Mutating a minibinder against a Sphingomonadaceae DUF924 domain-containing protein

The target, a DUF924 domain-containing protein: MPPSQDTIERQQAQDLIDYWFEEVGEAGWWKKDPALDEEIRARYGELRQHVIETKAEEWRKGPRRILAAIIMLDQFSRNLNRGSAEAFAQDPLARRLTRRAIEKGWDQKLEPRYRHFLYMPLMHSESMSDQDESVRLFDALSEDGRDKFAHLHRDQIETFGRFPGRNEALGRESTSAERQALENGAAF

The starting minibinder: MTEVEEALELFLDLDDDEQAEIFRELFRKGSSIAAAYRERIKILQEAYNIDNTGDLFMFLDSLKRQR

Computed backbone of the complex, before any changes:
Amino acid sequence: MPPSQDTIERQQAQDLIDYWFEEVGEAGWWKKDPALDEEIRARYGELRQHVIETKAEEWRKGPRRILAAIIMLDQFSRNLNRGSAEAFAQDPLARRLTRRAIEKGWDQKLEPRYRHFLYMPLMHSESMSDQDESVRLFDALSEDGRDKFAHLHRDQIETFGRFPGRNEALGRESTSAERQALENGAAF
Amino acid sequence: MTEVEEALELFLDLDDDEQAEIFRELFRKGSSIAAAYRERIKILQEAYNIDNTGDLFMFLDSLKRQR
């Protein structure tokens, strides 16, 4: 018998999670790598587009599916759309999914390393209230109670109200203070 | 020793407080600390093909954990 759509989606979510955390891993998460970008496009580009078009409706049904959707919307959007406003276009949907997972307690059902990516849409937000929640969540994951990268992201939003590193891609004109920060190499 | 290796050794020897201070100083106008580290950040960004400083520091932090 052919597998149900629910079974297919569970398997797709698990395959994507295994890909991101085991095949790509830290070696690929922070680097610009055109070969990785093309692999993501070939393997997940159509699935990501489907998730966007349906607003992740069928991907909100459990902790692993919602994590996979968040990775597609937050991380793969950045891999596939470098230098473009499209890198950020799905951030609001990704944040809604993060909040949904937290409301359902699904984050607590995931390993801490998976939770980092589950929460990352909040750390990527240009909203001060999202940044406050991000710091709280990432501090709770940290061994010493303080996640330096979450605090540095919030510091930038507190200072500028936005991430100046996105200004060019979003067609936003930088202020004098933002240009100075960009010249120093300060960007998220 | 190459300039990449020298820059790496400099950053990998910093503790978490020192790294966080350098990152914060990159936002400050006229920071002498930012000026001292700016070129080394660029060298590492080019060597590892990393587009932004935040991702660079996350990458460097992952290398520190392997030591």

All structures and outcomes here are a model's predictions, and none was checked in the lab.

1. Phe23Tyr/Gln45Lys left the binder about as likely to bind, by the model, so the starting design remained the baseline. Phe23, in binder helix 2, had rested against target Leu152 and Phe188, while Gln45 had no steady partner. The variant could not be placed reliably, so the effect of the added hydroxyl on that greasy patch was unclear.

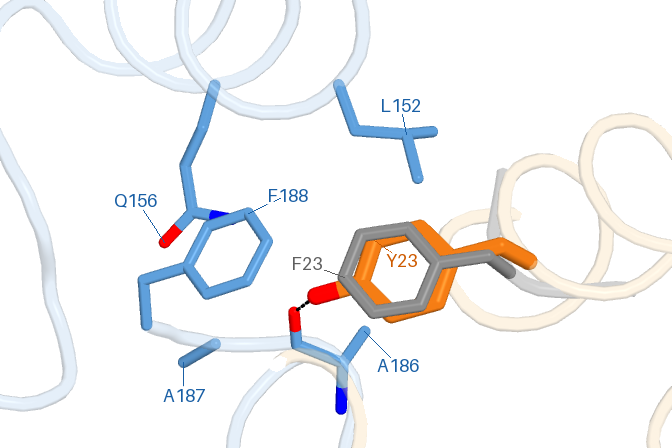
Phe23Tyr near target Leu152 and Phe188, with the old side chain gray, the new one orange and target residues blue. Throughout, dashed lines are the polar contacts of just the one model drawn; the description keeps to bonds found in a majority of the models.

2. Leu26Gly/Phe59Asp was computed to be unfavorable and was dropped. Leu26 had lain against target Asn184 and Ala186, and Phe59 against target Trp30 and Lys31. The model gave no dependable pose, but both mutations removed hydrophobic bulk and put poor helix formers into helices, either of which could have hurt.

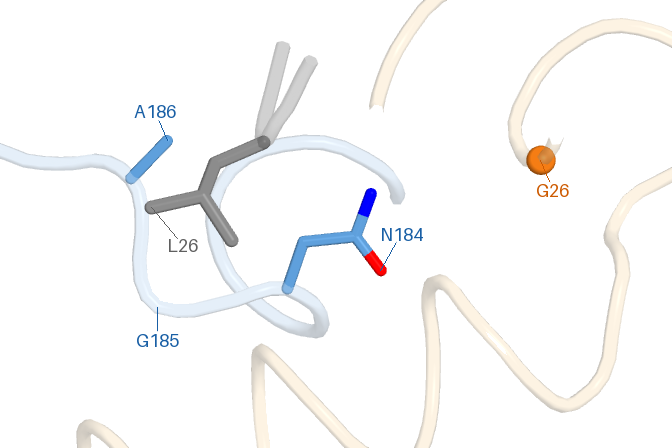
Leu26Gly laid onto the earlier design's pose, beside target Asn184, Gly185 and Ala186.

3. Ala34Val/Phe59Tyr came out neutral in the model, and the baseline stood. In helix 3, Val34 pressed against target Asn184, which alanine had only grazed. Tyr59 kept the ring contacts with target Trp30 and Lys31 and added a hydrogen bond to Lys31. These extra contacts brought no evident benefit.

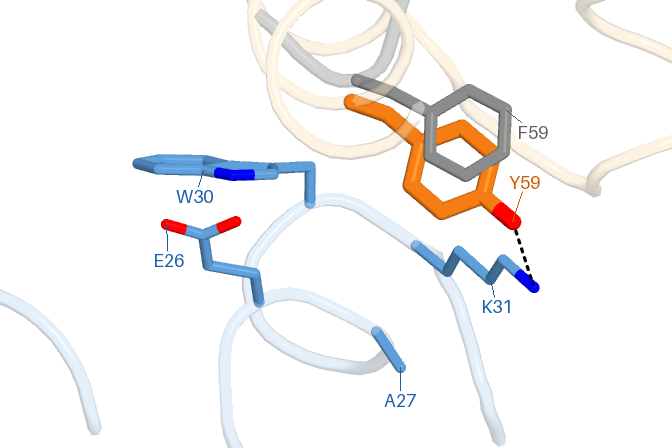
Phe59Tyr with target Glu26, Trp30 and Lys31.

4. With Met58Arg/Phe59Tyr, the design was far more likely to bind, by the model, and it became the baseline. In helix 4, Arg58 lay against target Trp30 and Phe149 as methionine had, and Tyr59 stayed on target Trp30 and Lys31. Binder Asp61 stopped touching target Phe149. Arginine can stack its charged end on aromatic rings, and the neutral result with Tyr59 in round 3 points toward Arg58, but neither mutation was tried alone.

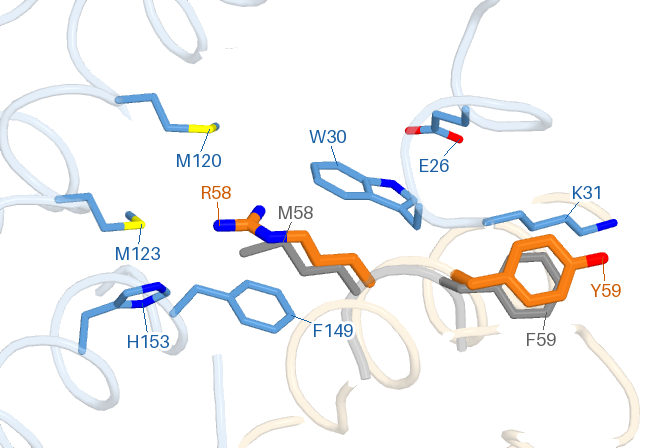
Met58Arg/Phe59Tyr among target Trp30, Lys31 and Phe149.

5. Phe27Asp/Asp51Gly was computed to be strongly unfavorable. Phe27 had covered target Gln156 and Ala186, and Asp51, in the loop before helix 4, had formed a salt bridge with target Lys32. No trustworthy complex emerged, plausibly because the pair sacrificed both a nonpolar contact and a charge match.

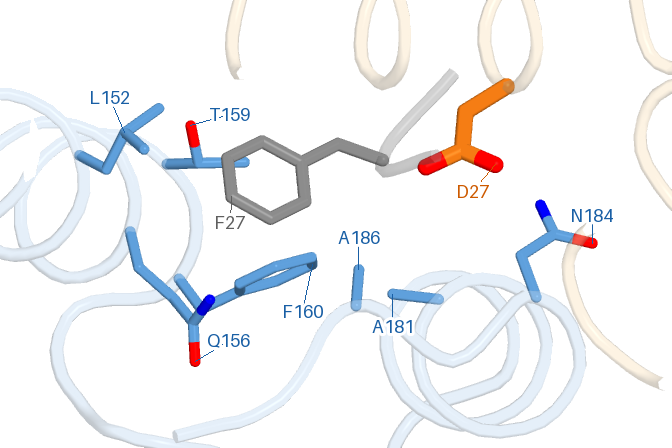
Phe27Asp superimposed on the earlier pose, near target Gln156, Phe160 and Ala186.

6. Arg24Gln/Asn49Leu made binding much less likely, by the model. Arg24's salt bridge to target Asp155 became a neutral hydrogen bond. Leu49 kept the main-chain hydrogen bond with target Lys32 but lost asparagine's packing and its side-chain bond to that residue's backbone. These losses apparently outweighed both the removal of a positive charge near target Arg146 and a new contact between binder Phe27 and target Phe160.

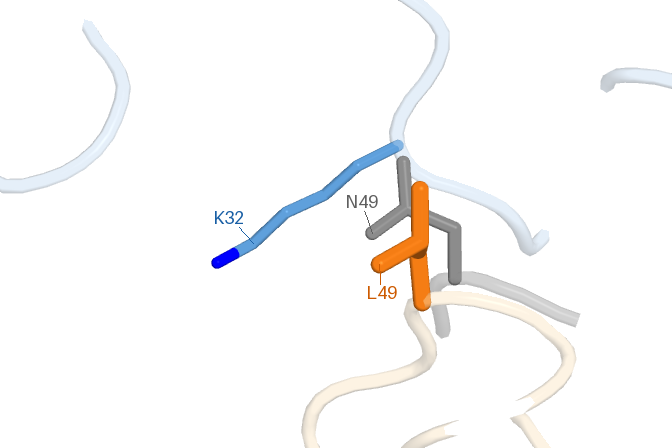
Asn49Leu next to target Lys32.

7. For Arg28Glu/Tyr59Glu, the computed effect was highly unfavorable. Binder position 28 only skimmed target Asn184 with either side chain. Glu59 gained a salt bridge to target Lys31 but gave up target Trp30. Elsewhere, binder Ser62 gained a hydrogen bond to target Glu26, and binder Arg24 came off target Leu152. As in round 2, an acid seemed a poor substitute for the ring at 59, although both rounds carried a second mutation.

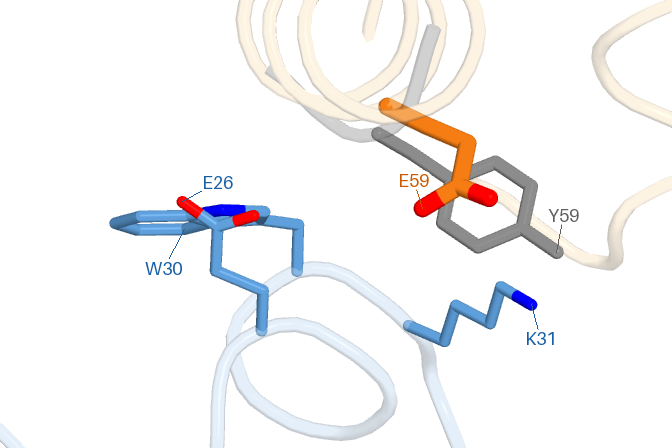
Tyr59Glu alongside target Glu26, Trp30 and Lys31.

8. Asn49Tyr alone left the design less likely to bind, by the model. The main-chain bond to target Lys32 survived, but the side-chain hydrogen bond and packing vanished, as they had with leucine. Binder Phe27 again reached target Phe160 without rescuing the variant. Asparagine's short amide probably suits the target backbone here in a way neither replacement could copy.

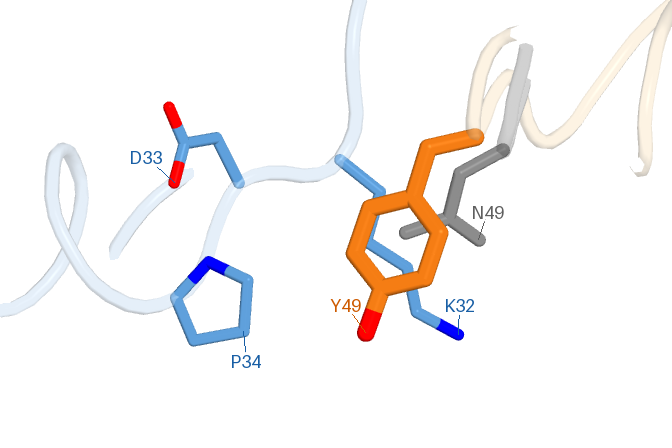
Asn49Tyr by target Lys32, Asp33 and Pro34.

9. Phe27Met was computed to be favorable and was carried forward. Methionine retained the contacts with target Gln156 and Ala186 and added target Phe160. Its flexible, nonpolar chain likely fitted this site better than a rigid ring.

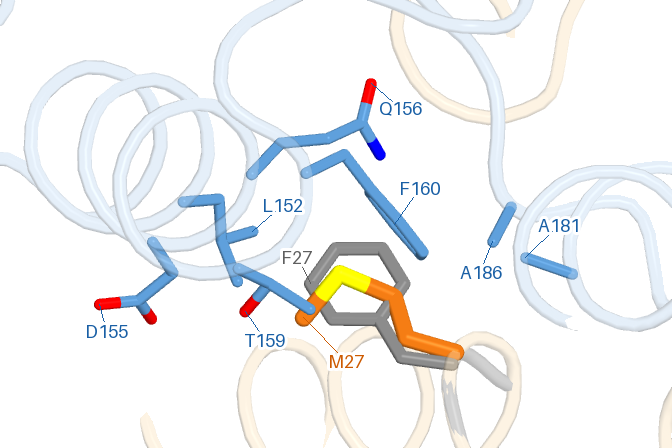
Phe27Met amid target Gln156, Phe160 and Ala186.

10. Ala20Lys/Tyr48Val gave a design far less likely to bind, by the model. Lys20 touched target Lys148 and Leu152 but brought its positive charge close to target Arg146, suggesting repulsion. Val48, like tyrosine, hardly met target Lys31. Binder Asn52 and Gly54 also lost their contacts with target Ala187, and binder Tyr59 lost target Trp30, so the disturbance spread beyond the mutated sites.

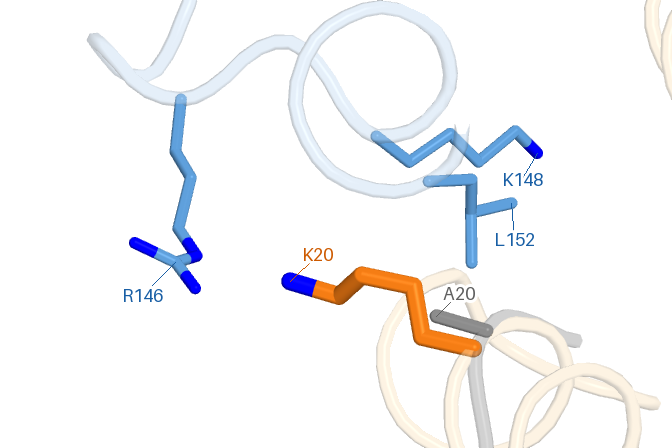
Ala20Lys near target Arg146, Lys148 and Leu152.

11. The model found Phe23Leu/Asp51Tyr very unfavorable. In the baseline, Phe23 spanned target Leu152, Ala186, Ala187 and Phe188, while Asp51 paired with target Lys32 and Arg82. The variant's placement was uncertain, but leucine offers less surface than phenylalanine, and tyrosine cannot replace a negative charge.

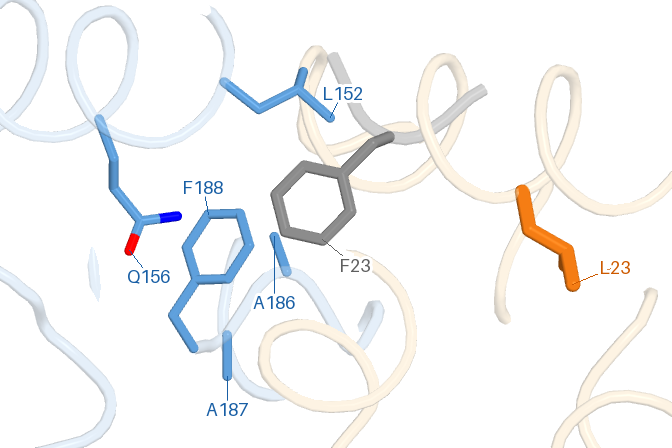
Phe23Leu overlaid on the earlier pose, with target Leu152, Ala186, Ala187 and Phe188.

12. Asn49Tyr/Asp51Tyr made binding far less likely, by the model. No convincing pose was found once both of these loop side chains, which had gripped target Lys32, were replaced. The setback was larger than for Asn49Tyr alone on the previous baseline, suggesting that Asp51's salt bridges mattered too.

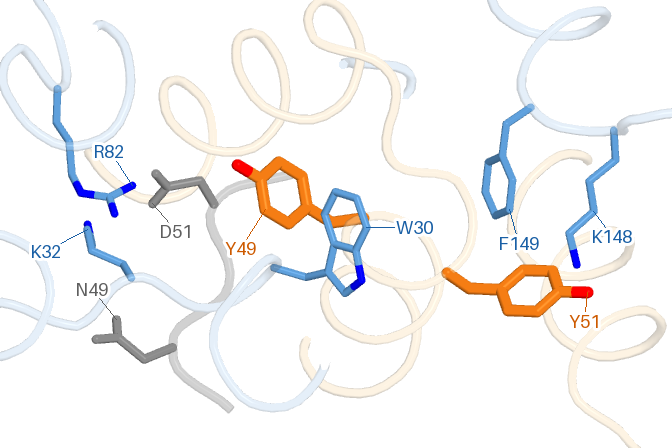
Asn49Tyr/Asp51Tyr mapped onto the earlier pose, near target Trp30, Lys32 and Arg82.

13. Arg38Lys/Tyr48Phe was computed to be favorable, and both helix 3 mutations joined the baseline. Lys38 still leaned on target Asn184, though without arginine's hydrogen bond. Phe48 settled against target Lys31, which tyrosine had only brushed. Better packing along that lysine's hydrocarbon stem may have repaid the lost bond, but the two mutations were not separated.

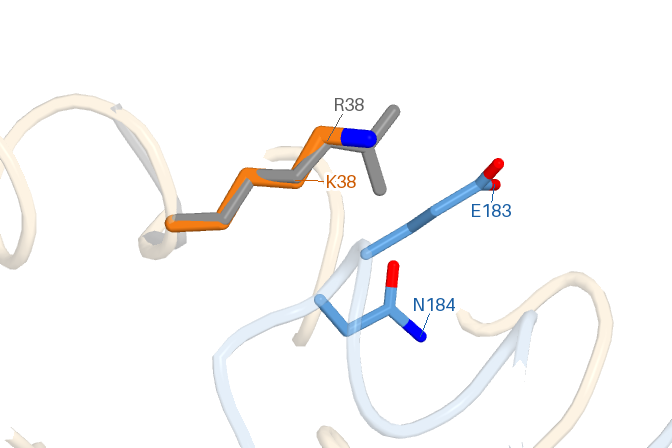
Arg38Lys beside target Glu183 and Asn184.

14. After Leu26Ile, the design was much less likely to bind, by the model. Isoleucine kept the backbone hydrogen bond to target Asn184 and the packing against Asn184 and Ala186, so its own contacts did not explain the result. However, binder Met27 lost target Phe160, binder Asp51 lost target Arg82, and binder Gly54 lost its main-chain bond to target Ala187. Branching closer to the helix backbone may have shifted the whole fit.

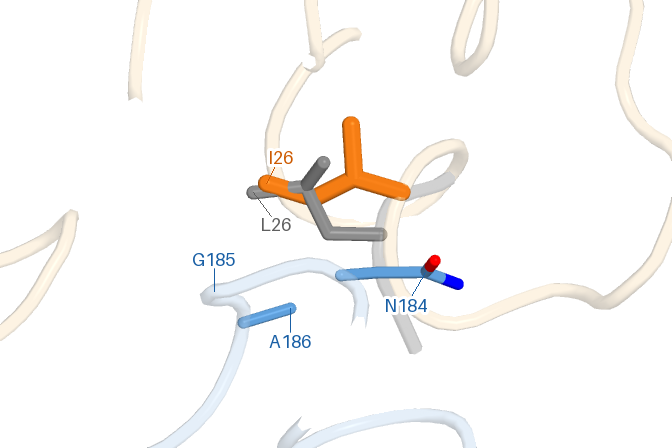
Leu26Ile with target Asn184, Gly185 and Ala186.

15. Ala20Ser/Lys29Ala made binding more likely, by the model, and gave the new baseline. Ser20 lightly touched target Lys148 as well as the Leu152 that alanine had grazed, and Ala29 kept lysine's contact with target Gln180. Such small contact changes offered no clear reason for the gain.

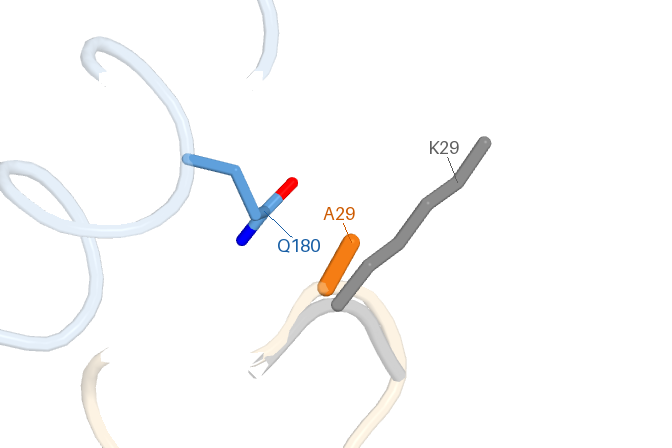
Lys29Ala next to target Gln180.

16. Asp16Glu/Met27Trp was computed to be sharply unfavorable. Glu16 preserved the salt bridge to target Lys148 and no longer sat near the like charge of target Asp144. Trp27 kept target Asp155, Gln156 and Phe160 but traded Ala186 for Ala181. Binder Arg28 and Ala34 lost their hold on target Asn184, and binder Asp51 lost target Arg82. The bulky indole may have pushed these partners apart, though Glu16 could not be ruled out.

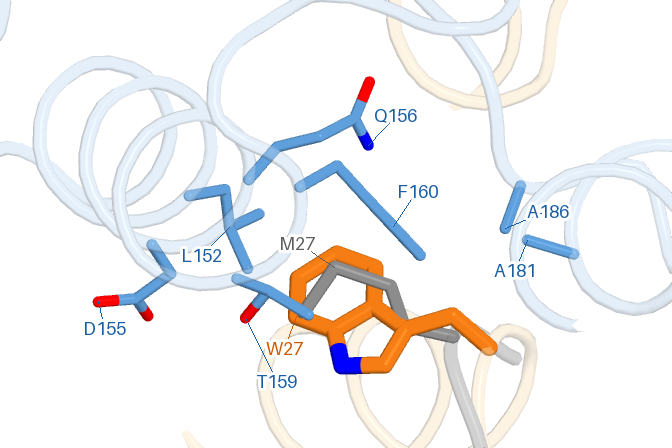
Met27Trp among target Gln156, Phe160, Ala181 and Ala186.

17. Asp51Glu/Asn52Glu left the binder less likely to bind, by the model, and was not kept. Glu51 still paired with target Lys32 but no longer with Arg82. Glu52 retained target Phe188 but lost Ala187, and binder Met27 slipped off target Asp155. Side-chain length seemed to matter in this loop, along with charge.

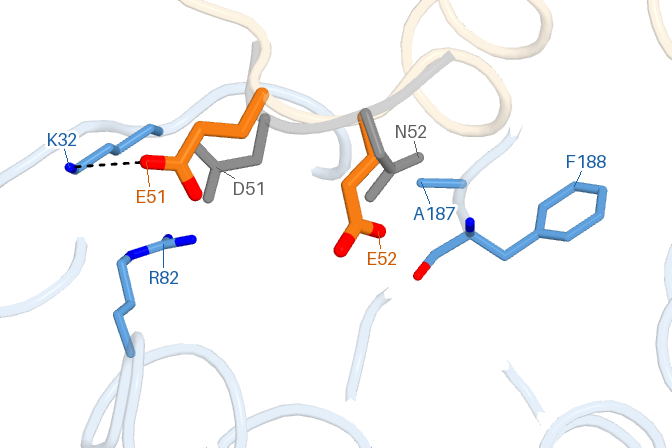
Asp51Glu/Asn52Glu with target Lys32, Arg82, Ala187 and Phe188.

The best design was the one from round 15, carrying Ala20Ser/Phe27Met/Lys29Ala/Arg38Lys/Tyr48Phe/Met58Arg/Phe59Tyr. By the model, it was far more likely to bind than the start, and its interface was predicted with confidence.

Its sequence: MTEVEEALELFLDLDDDEQSEIFRELMRAGSSIAAAYKERIKILQEAFNIDNTGDLFRYLDSLKRQR

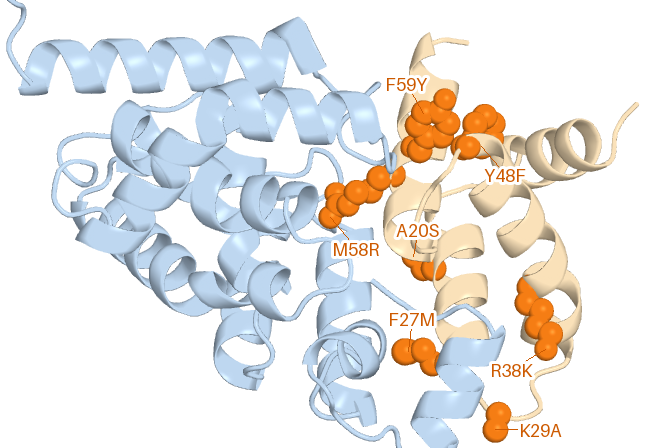
The final complex, with the target pale blue, the binder pale orange and side chains that differ from the start as orange spheres.

For this target, the predictions favored well-fitted nonpolar side chains on binder helix 2: Phe23 against target Leu152 and Phe188, Leu26 against target Asn184 and Ala186, and a flexible Met27 reaching target Phe160. On helix 4, they favored Arg58 together with a ring at 59, covering target Trp30, Lys31 and Phe149. In the loop before that helix, they preferred short polar residues, with Asn49 bonding to the backbone of target Lys32 and Asp51 bridging target Lys32 and Arg82. The best design also kept salt bridges from binder Asp16 and Asp61 to target Lys148, from Arg24 to target Asp155, and from Arg65 to target Glu26.

The clearest things to avoid were isoleucine at binder position 26 and tyrosine at 49, each unfavorable alone. Paired mutations also argued, less directly, against acids at 27 or 59, tryptophan at 27, lysine at 20 and replacing Asp51.